Changing a nanobody against S-adenosylmethionine decarboxylase

The target is bacterial S-adenosylmethionine decarboxylase proenzyme: MNALGRQILVEFYHCNPRVLNDRDRIASAMGEAARLSGATVVEEVFHLFNPYGISGVVVIAESHLSIHTWPEYGYAAVDLFTCGEEILPEKAFEHLQKELGSESVSVMELKRGILEPKDKPLRHKPILPAEDTCGEAA

The binder starts as this nanobody: QVQLVESGGGLVQPGGSLRLSCAASRSNIIFHDVGWYRQAPGKERESVASHSNQGNTDYADSVKGRFTISRDNAKNTVYLQMNSLKPEDTAVYYCTTYSLLKHEESWGQGTQVTVSS

Predicted structure:
Amino acid sequence: MNALGRQILVEFYHCNPRVLNDRDRIASAMGEAARLSGATVVEEVFHLFNPYGISGVVVIAESHLSIHTWPEYGYAAVDLFTCGEEILPEKAFEHLQKELGSESVSVMELKRGILEPKDKPLRHKPILPAEDTCGEAA
Amino acid sequence: QVQLVESGGGLVQPGGSLRLSCAASRSNIIFHDVGWYRQAPGKERESVASHSNQGNTDYADSVKGRFTISRDNAKNTVYLQMNSLKPEDTAVYYCTTYSLLKHEESWGQGTQVTVSS
């Protein structure tokens, strides 16, 4: 089955609540996680809610890495959407586990862009001149 | 690649108990499904117990109610508590992991459990 990419969803439980509500620390951890995975960071947006909680996204050339935190539950939901074989998701999530102080996790993986092309490989559209995208079109 | 080292095997009388440990290194098992297999002489390797990353456990019928798998993610260690041991439990026991992020399986070298009078 051909697919444009995969989306890995990780539930981080028993995280450090102070970290989960620290926008700068979350943004730094997410950016570093993306870079450690081998992704090319394009843009980062992080929002701190009142009274607490963060939603954010790191746009990467291969798609995205996103987070939502619930400090009141010690919980963070993270997903990585990627189409590159050169991307190392384990590097991103292992870094985040350490930064968040999570003591247990749950992992789900989905194939995305399941299509039936007749005679061409599936390709992810390029965002900028980059070599490491699904179906590279540079 | 995660490295797995089993310990806690040995000789025990029928009805006795043993606790196997499996120390993992080089990777954090928090992102892994873990399990125990065993192989008796002349038999195929068989699943004994499994502990999913999400906390679900499963056991071979022959060990249900007697064996308990657990893990301690902080210590990066997997356990198998074996109670009410029987001679047919005699085997080499192997710790296994499956990385949910890398889709890679890893095995320990095994530890011998012998149940006899």

The site pairs a target helix, running through Glu90, Phe93, Glu94, Gln97 and Lys98, with strands bearing Val10, Phe12 and Glu103 through Glu109. Residues are numbered sequentially along each chain, without an antibody scheme. All structures and binding effects here are computed, and none is measured.

1. Does F31W improve recognition of the target? Yes, predicted recognition improves. In CDR1, Phe31 lies against the target's Phe12, Phe93, Glu94, Gln97 and Val105. Tryptophan keeps these neighbours and also reaches Val10 and Val107, probably filling the hollow between helix and strands more fully. Although the binder's Asn28 loses its hydrogen bond to target Gln97, this candidate becomes the running best.

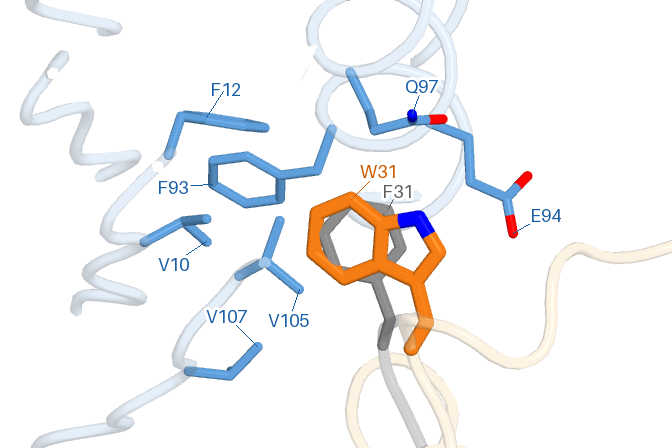
F31W near target Val10, Phe12, Phe93 and Val107, with the old side chain gray, the new orange and target residues blue. These views use one predicted model apiece and draw its polar contacts as dashes; a bond that most other predictions lack is treated as absent in the text.

2. Does N53A weaken or strengthen binding? Neither; the prediction holds about steady. Alanine in CDR2 gives up Asn53's hydrogen bond to the target's Val105 backbone and only grazes that residue. The binder's framework Asn73 gains a bond to the target's Glu103 backbone, perhaps compensating. The running best stands.

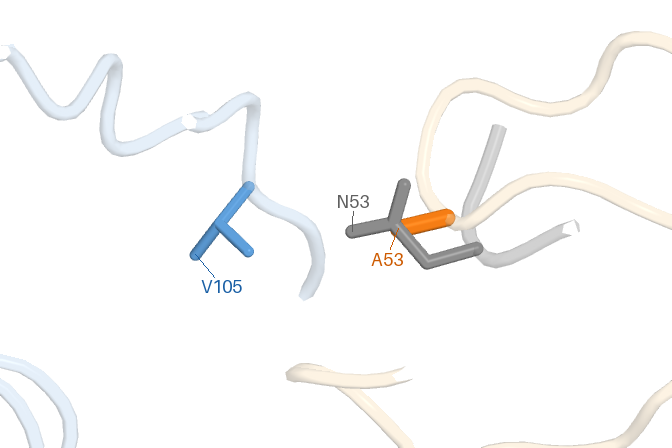
N53A beside target Val105.

3. Suppose L100A, L101G and K102V were introduced together. What would happen? Predicted binding falls sharply, and no reliable pose emerges. In the running best, these CDR3 residues cover the target's Val107, Phe93 and Glu90. Shortening them all probably strips away too much contact, though their separate shares are unknown.

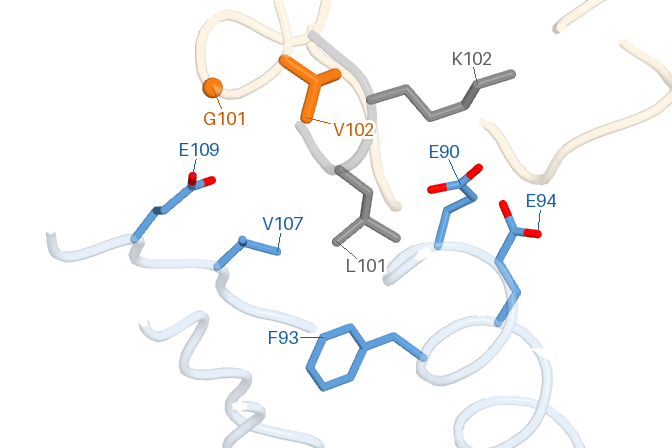
L101G and K102V, overlaid on the earlier pose, near target Glu90, Phe93 and Val107.

4. Does N53R improve recognition? No, modelled recognition worsens. The binder's hydrogen bond moves from the backbone of target Val105 to that of Val107. Since alanine is tolerated without the original bond, arginine's bulk or charge is the likelier problem.

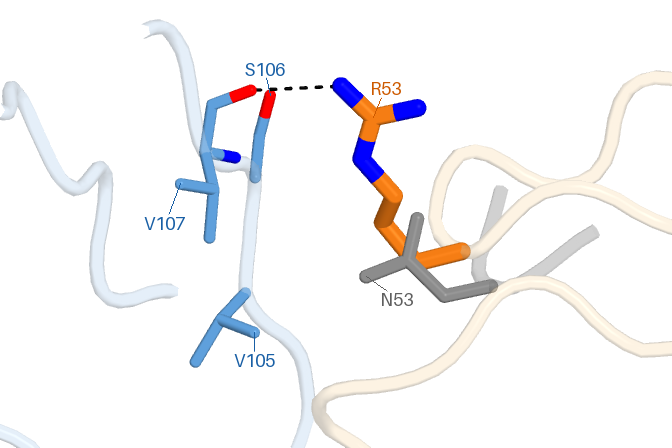
N53R beside target Val105, Ser106 and Val107.

5. Does L100E weaken or strengthen binding? It weakens predicted binding. Glutamate still rests on target Val107, as leucine does, but a carboxylate is probably a poor partner for that nonpolar side chain. The binder's Asn53 also loses its bond to the target backbone.

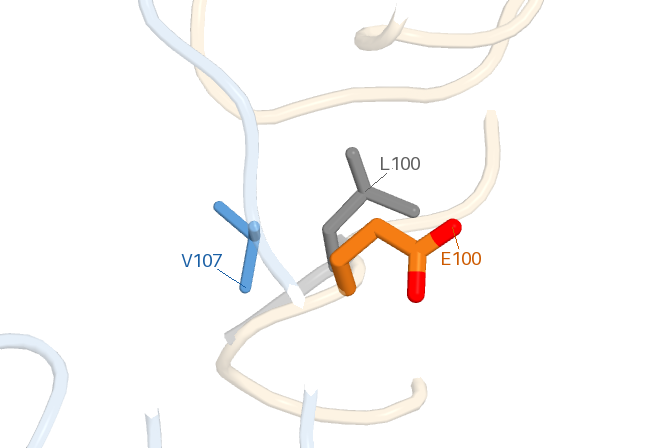
L100E beside target Val107.

6. Suppose N28D, K102R and E105R came in together. How would binding respond? It would likely improve. Where Asn28 only brushes target Gln97, Asp28 forms a salt bridge with target Lys98. Arg102 keeps lysine's packing on target Glu90 and adds salt bridges to Glu90 and Glu94, despite approaching the positive Lys91. The binder's residue 105 makes no lasting contact in either form. Matching charges along the helix plausibly explains the gain, though no change is isolated. All three pass into the running best.

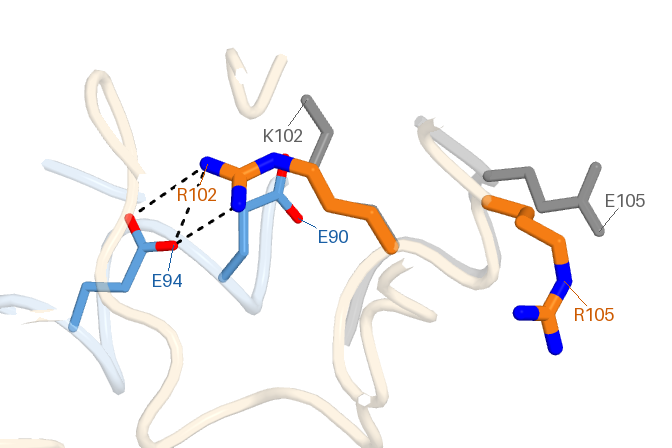
K102R and E105R, with target Glu90 and Glu94.

7. Do D28N, Q54E and L100M improve recognition? No, computed recognition worsens. Restoring Asn28 removes the salt bridge to target Lys98. Glu54 stays against target Ser106 and hydrogen-bonds to it, replacing glutamine's bond to the Val105 backbone. Methionine, like leucine, touches target Val107. The lost charge pair is a reasonable suspect, but the other changes may contribute.

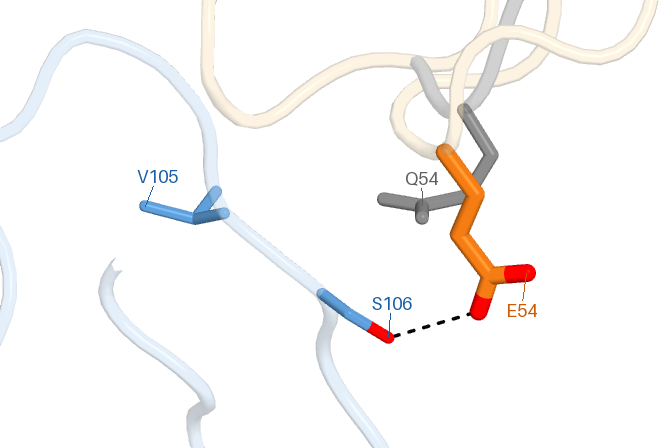
Q54E beside target Val105 and Ser106.

8. Do N53A, Q54S and S99D together weaken or strengthen binding? They strengthen it in the prediction. Binder positions 53 and 54 both give up hydrogen bonds to the target's Val105 backbone, while Ser54 still rests on Ser106. Position 99 has no persistent contact before or after. The binder's Asn73 again bonds to the target's Glu103 backbone, and Arg102 loses its bridge to Glu90. These contacts do not readily explain the gain, and N53A alone made little difference earlier. The running best takes all three changes.

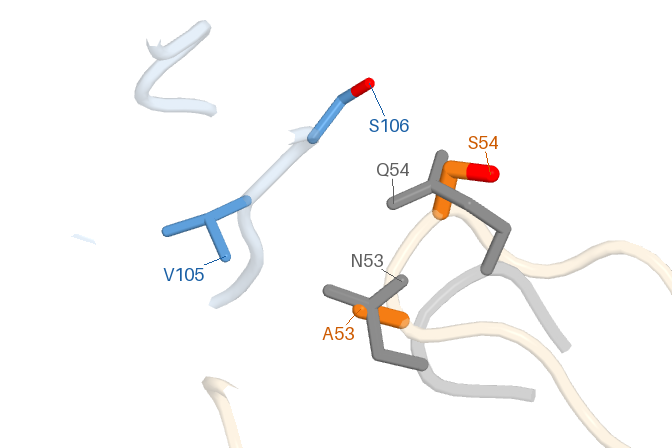
Q54S and N53A beside target Val105 and Ser106.

9. Suppose I30D were introduced. What would become of binding? It is predicted to weaken greatly, leaving no dependable pose. Ile30 in CDR1 nestles against the target's Gln97, Glu103, Ser104 and Val105. Aspartate offers less nonpolar surface and would put negative charge near Glu103, both plausible costs.

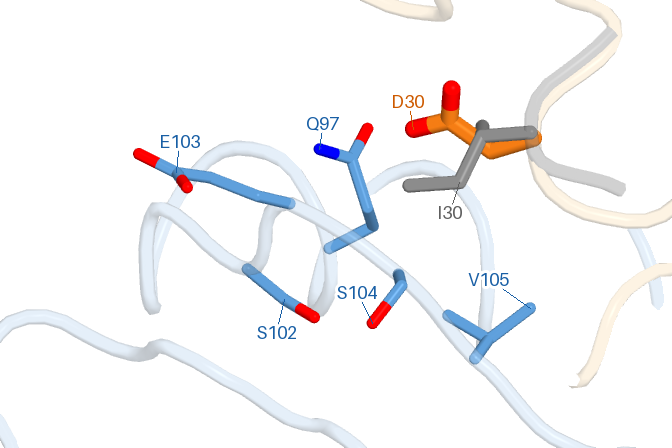
I30D, overlaid on the earlier pose, near target Gln97, Glu103, Ser104 and Val105.

10. Does L100W improve recognition? No, predicted recognition declines. Tryptophan keeps leucine's contact with target Val107, but the binder's neighbouring Leu101 loses Val107 and picks up Glu94. The large ring may be nudging that neighbour off its nonpolar partner.

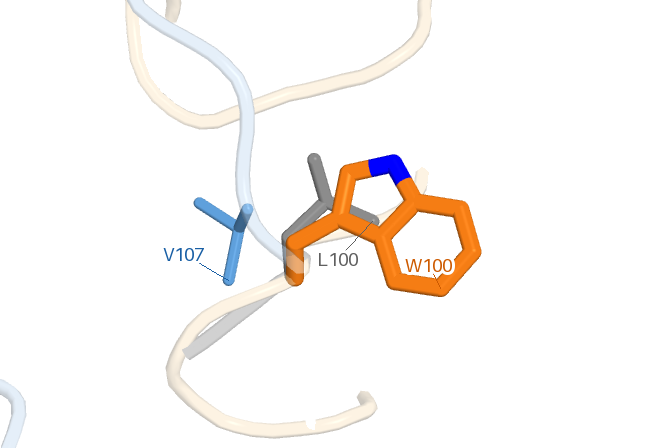
L100W beside target Val107.

11. Does W31Y weaken or strengthen binding? It weakens modelled binding severely, and the binder cannot be placed with confidence. Tyrosine cannot match Trp31's coverage of the target hollow around Val10, Phe12 and Phe93. Yet the smaller phenylalanine sits there in the starting design, so size alone is an unlikely explanation. Burying tyrosine's hydroxyl among nonpolar groups may be the trouble.

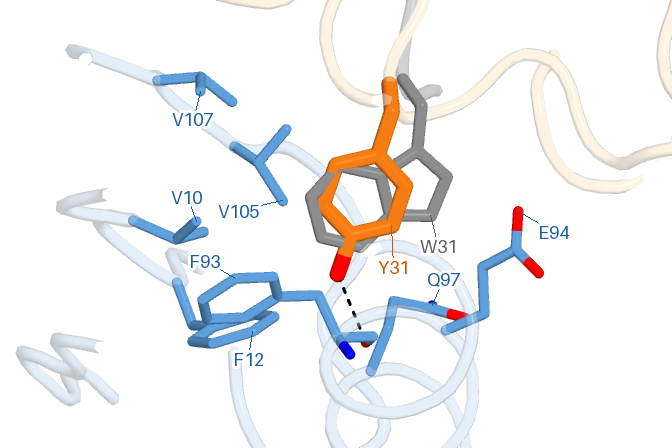
W31Y near target Val10, Phe12, Phe93, Val105 and Val107.

12. Suppose I30S, S54T and L100P were combined. What would follow? Binding would probably weaken greatly, with the pose left uncertain. Serine lacks Ile30's bulk against target Gln97 and Val105, threonine adds a methyl beside target Ser106, and proline could bend the loop at target Val107. The result echoes I30D, but cannot be pinned on position 30.

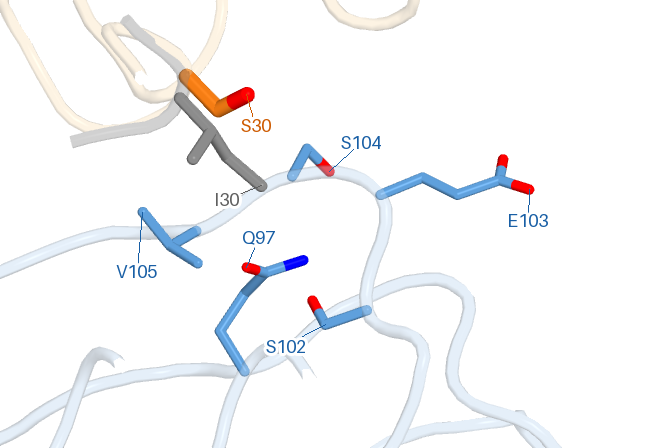
I30S, overlaid on the earlier pose, near target Gln97, Glu103 and Val105.

13. Does W31S improve recognition? No, predicted recognition is far worse, with no trustworthy pose. A small, polar serine would presumably leave empty the space that Trp31 fills among the target's Val10, Phe12, Phe93 and Val107.

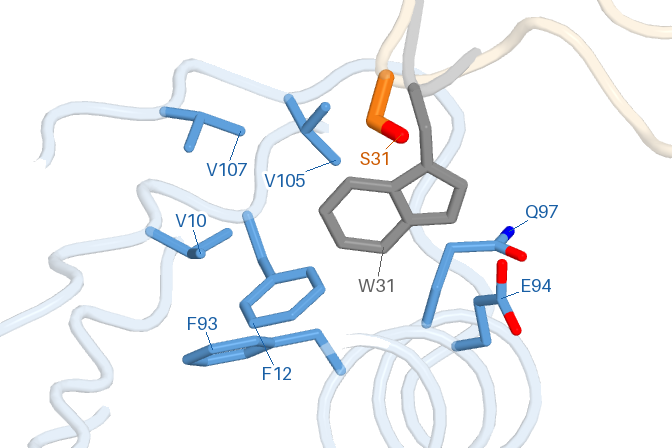
W31S, overlaid on the earlier pose, near target Val10, Phe12, Phe93 and Val107.

14. Do W31Y, L100W and R102N weaken or strengthen binding? They weaken computed binding drastically, and no convincing pose is found. The first two changes, at the hollow and at target Val107, each hurt alone. Neutral asparagine also cannot keep Arg102's salt bridge to target Glu94, though W31Y could account for the loss by itself.

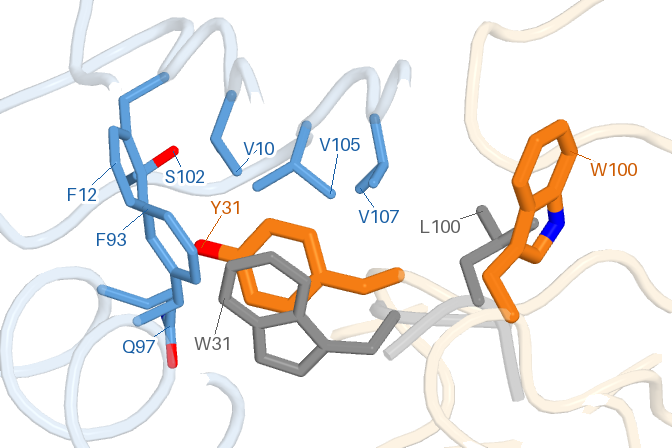
W31Y and L100W, overlaid on the earlier pose, near target Phe12, Phe93 and Val107.

15. Suppose A53I, R102H and H103A were made together. How would the binder fare? Predicted binding drops steeply, without a settled pose. Isoleucine adds bulk where Ala53 just skims target Val105. Histidine, shorter and mostly neutral, is unlikely to keep Arg102's bridge to target Glu94, and alanine cannot make His103's hydrogen bond to target Glu109. Any of these could matter.

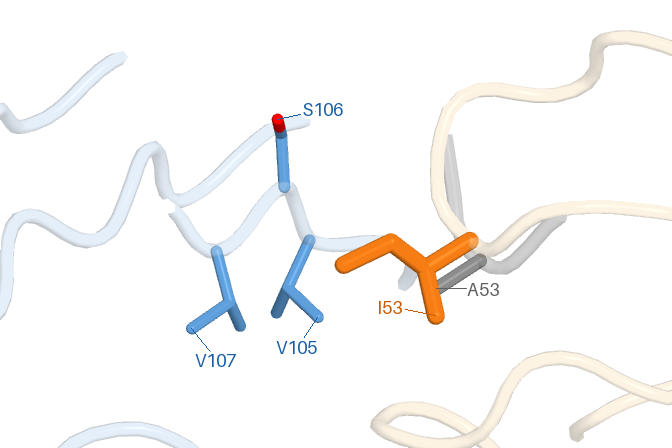
A53I, overlaid on the earlier pose, near target Val105, Ser106 and Val107.

16. Does L101V improve recognition? No, modelled recognition is much worse, and no reliable placement remains. Leu101 spans the target's Glu90, Phe93 and Val107. Valine is also nonpolar, but it is shorter and branches nearer the backbone, so it probably cannot reach across helix and strand.

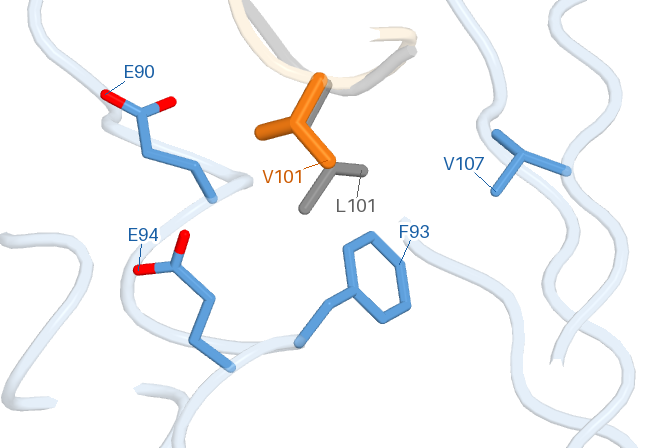
L101V, overlaid on the earlier pose, near target Glu90, Phe93 and Val107.

The best design overall is candidate 8, carrying N28D, F31W, N53A, Q54S, S99D, K102R and E105R. It has a confidently modelled interface and is predicted to bind far better than the start.

Its sequence is: QVQLVESGGGLVQPGGSLRLSCAASRSDIIWHDVGWYRQAPGKERESVASHSASGNTDYADSVKGRFTISRDNAKNTVYLQMNSLKPEDTAVYYCTTYDLLRHERSWGQGTQVTVSS

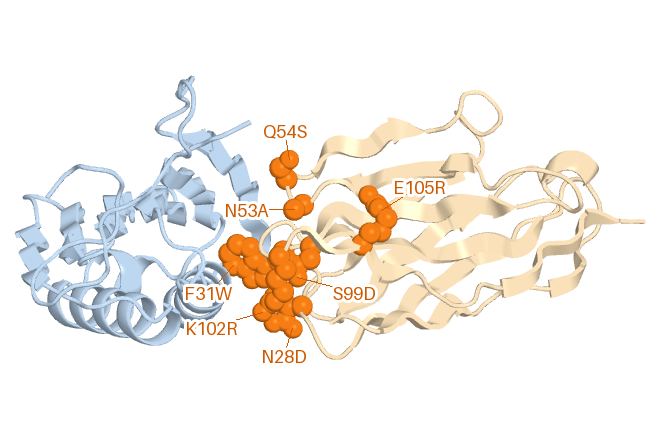
The whole final complex, with the target pale blue, the binder pale orange and side chains that differ from the start as orange spheres.

What, then, does this target want? The predictions favor a closely fitted nonpolar core: binder Trp31 between helix and strands, Ile30 against target Gln97 and Val105, Leu101 across Phe93 and Val107, and Leu100 on Val107. Around it, they favor binder Asp28 facing target Lys98, Arg102 facing Glu94, and small residues at 53 and 54, although these gains come only in combinations. The binder's His103 and Asn73 add hydrogen bonds to target Glu109 and the Glu103 backbone, neither tested alone. The predictions argue against tyrosine or serine at binder position 31, acidic residues at 30 or 100, tryptophan at 100, arginine at 53, and shortening Leu101.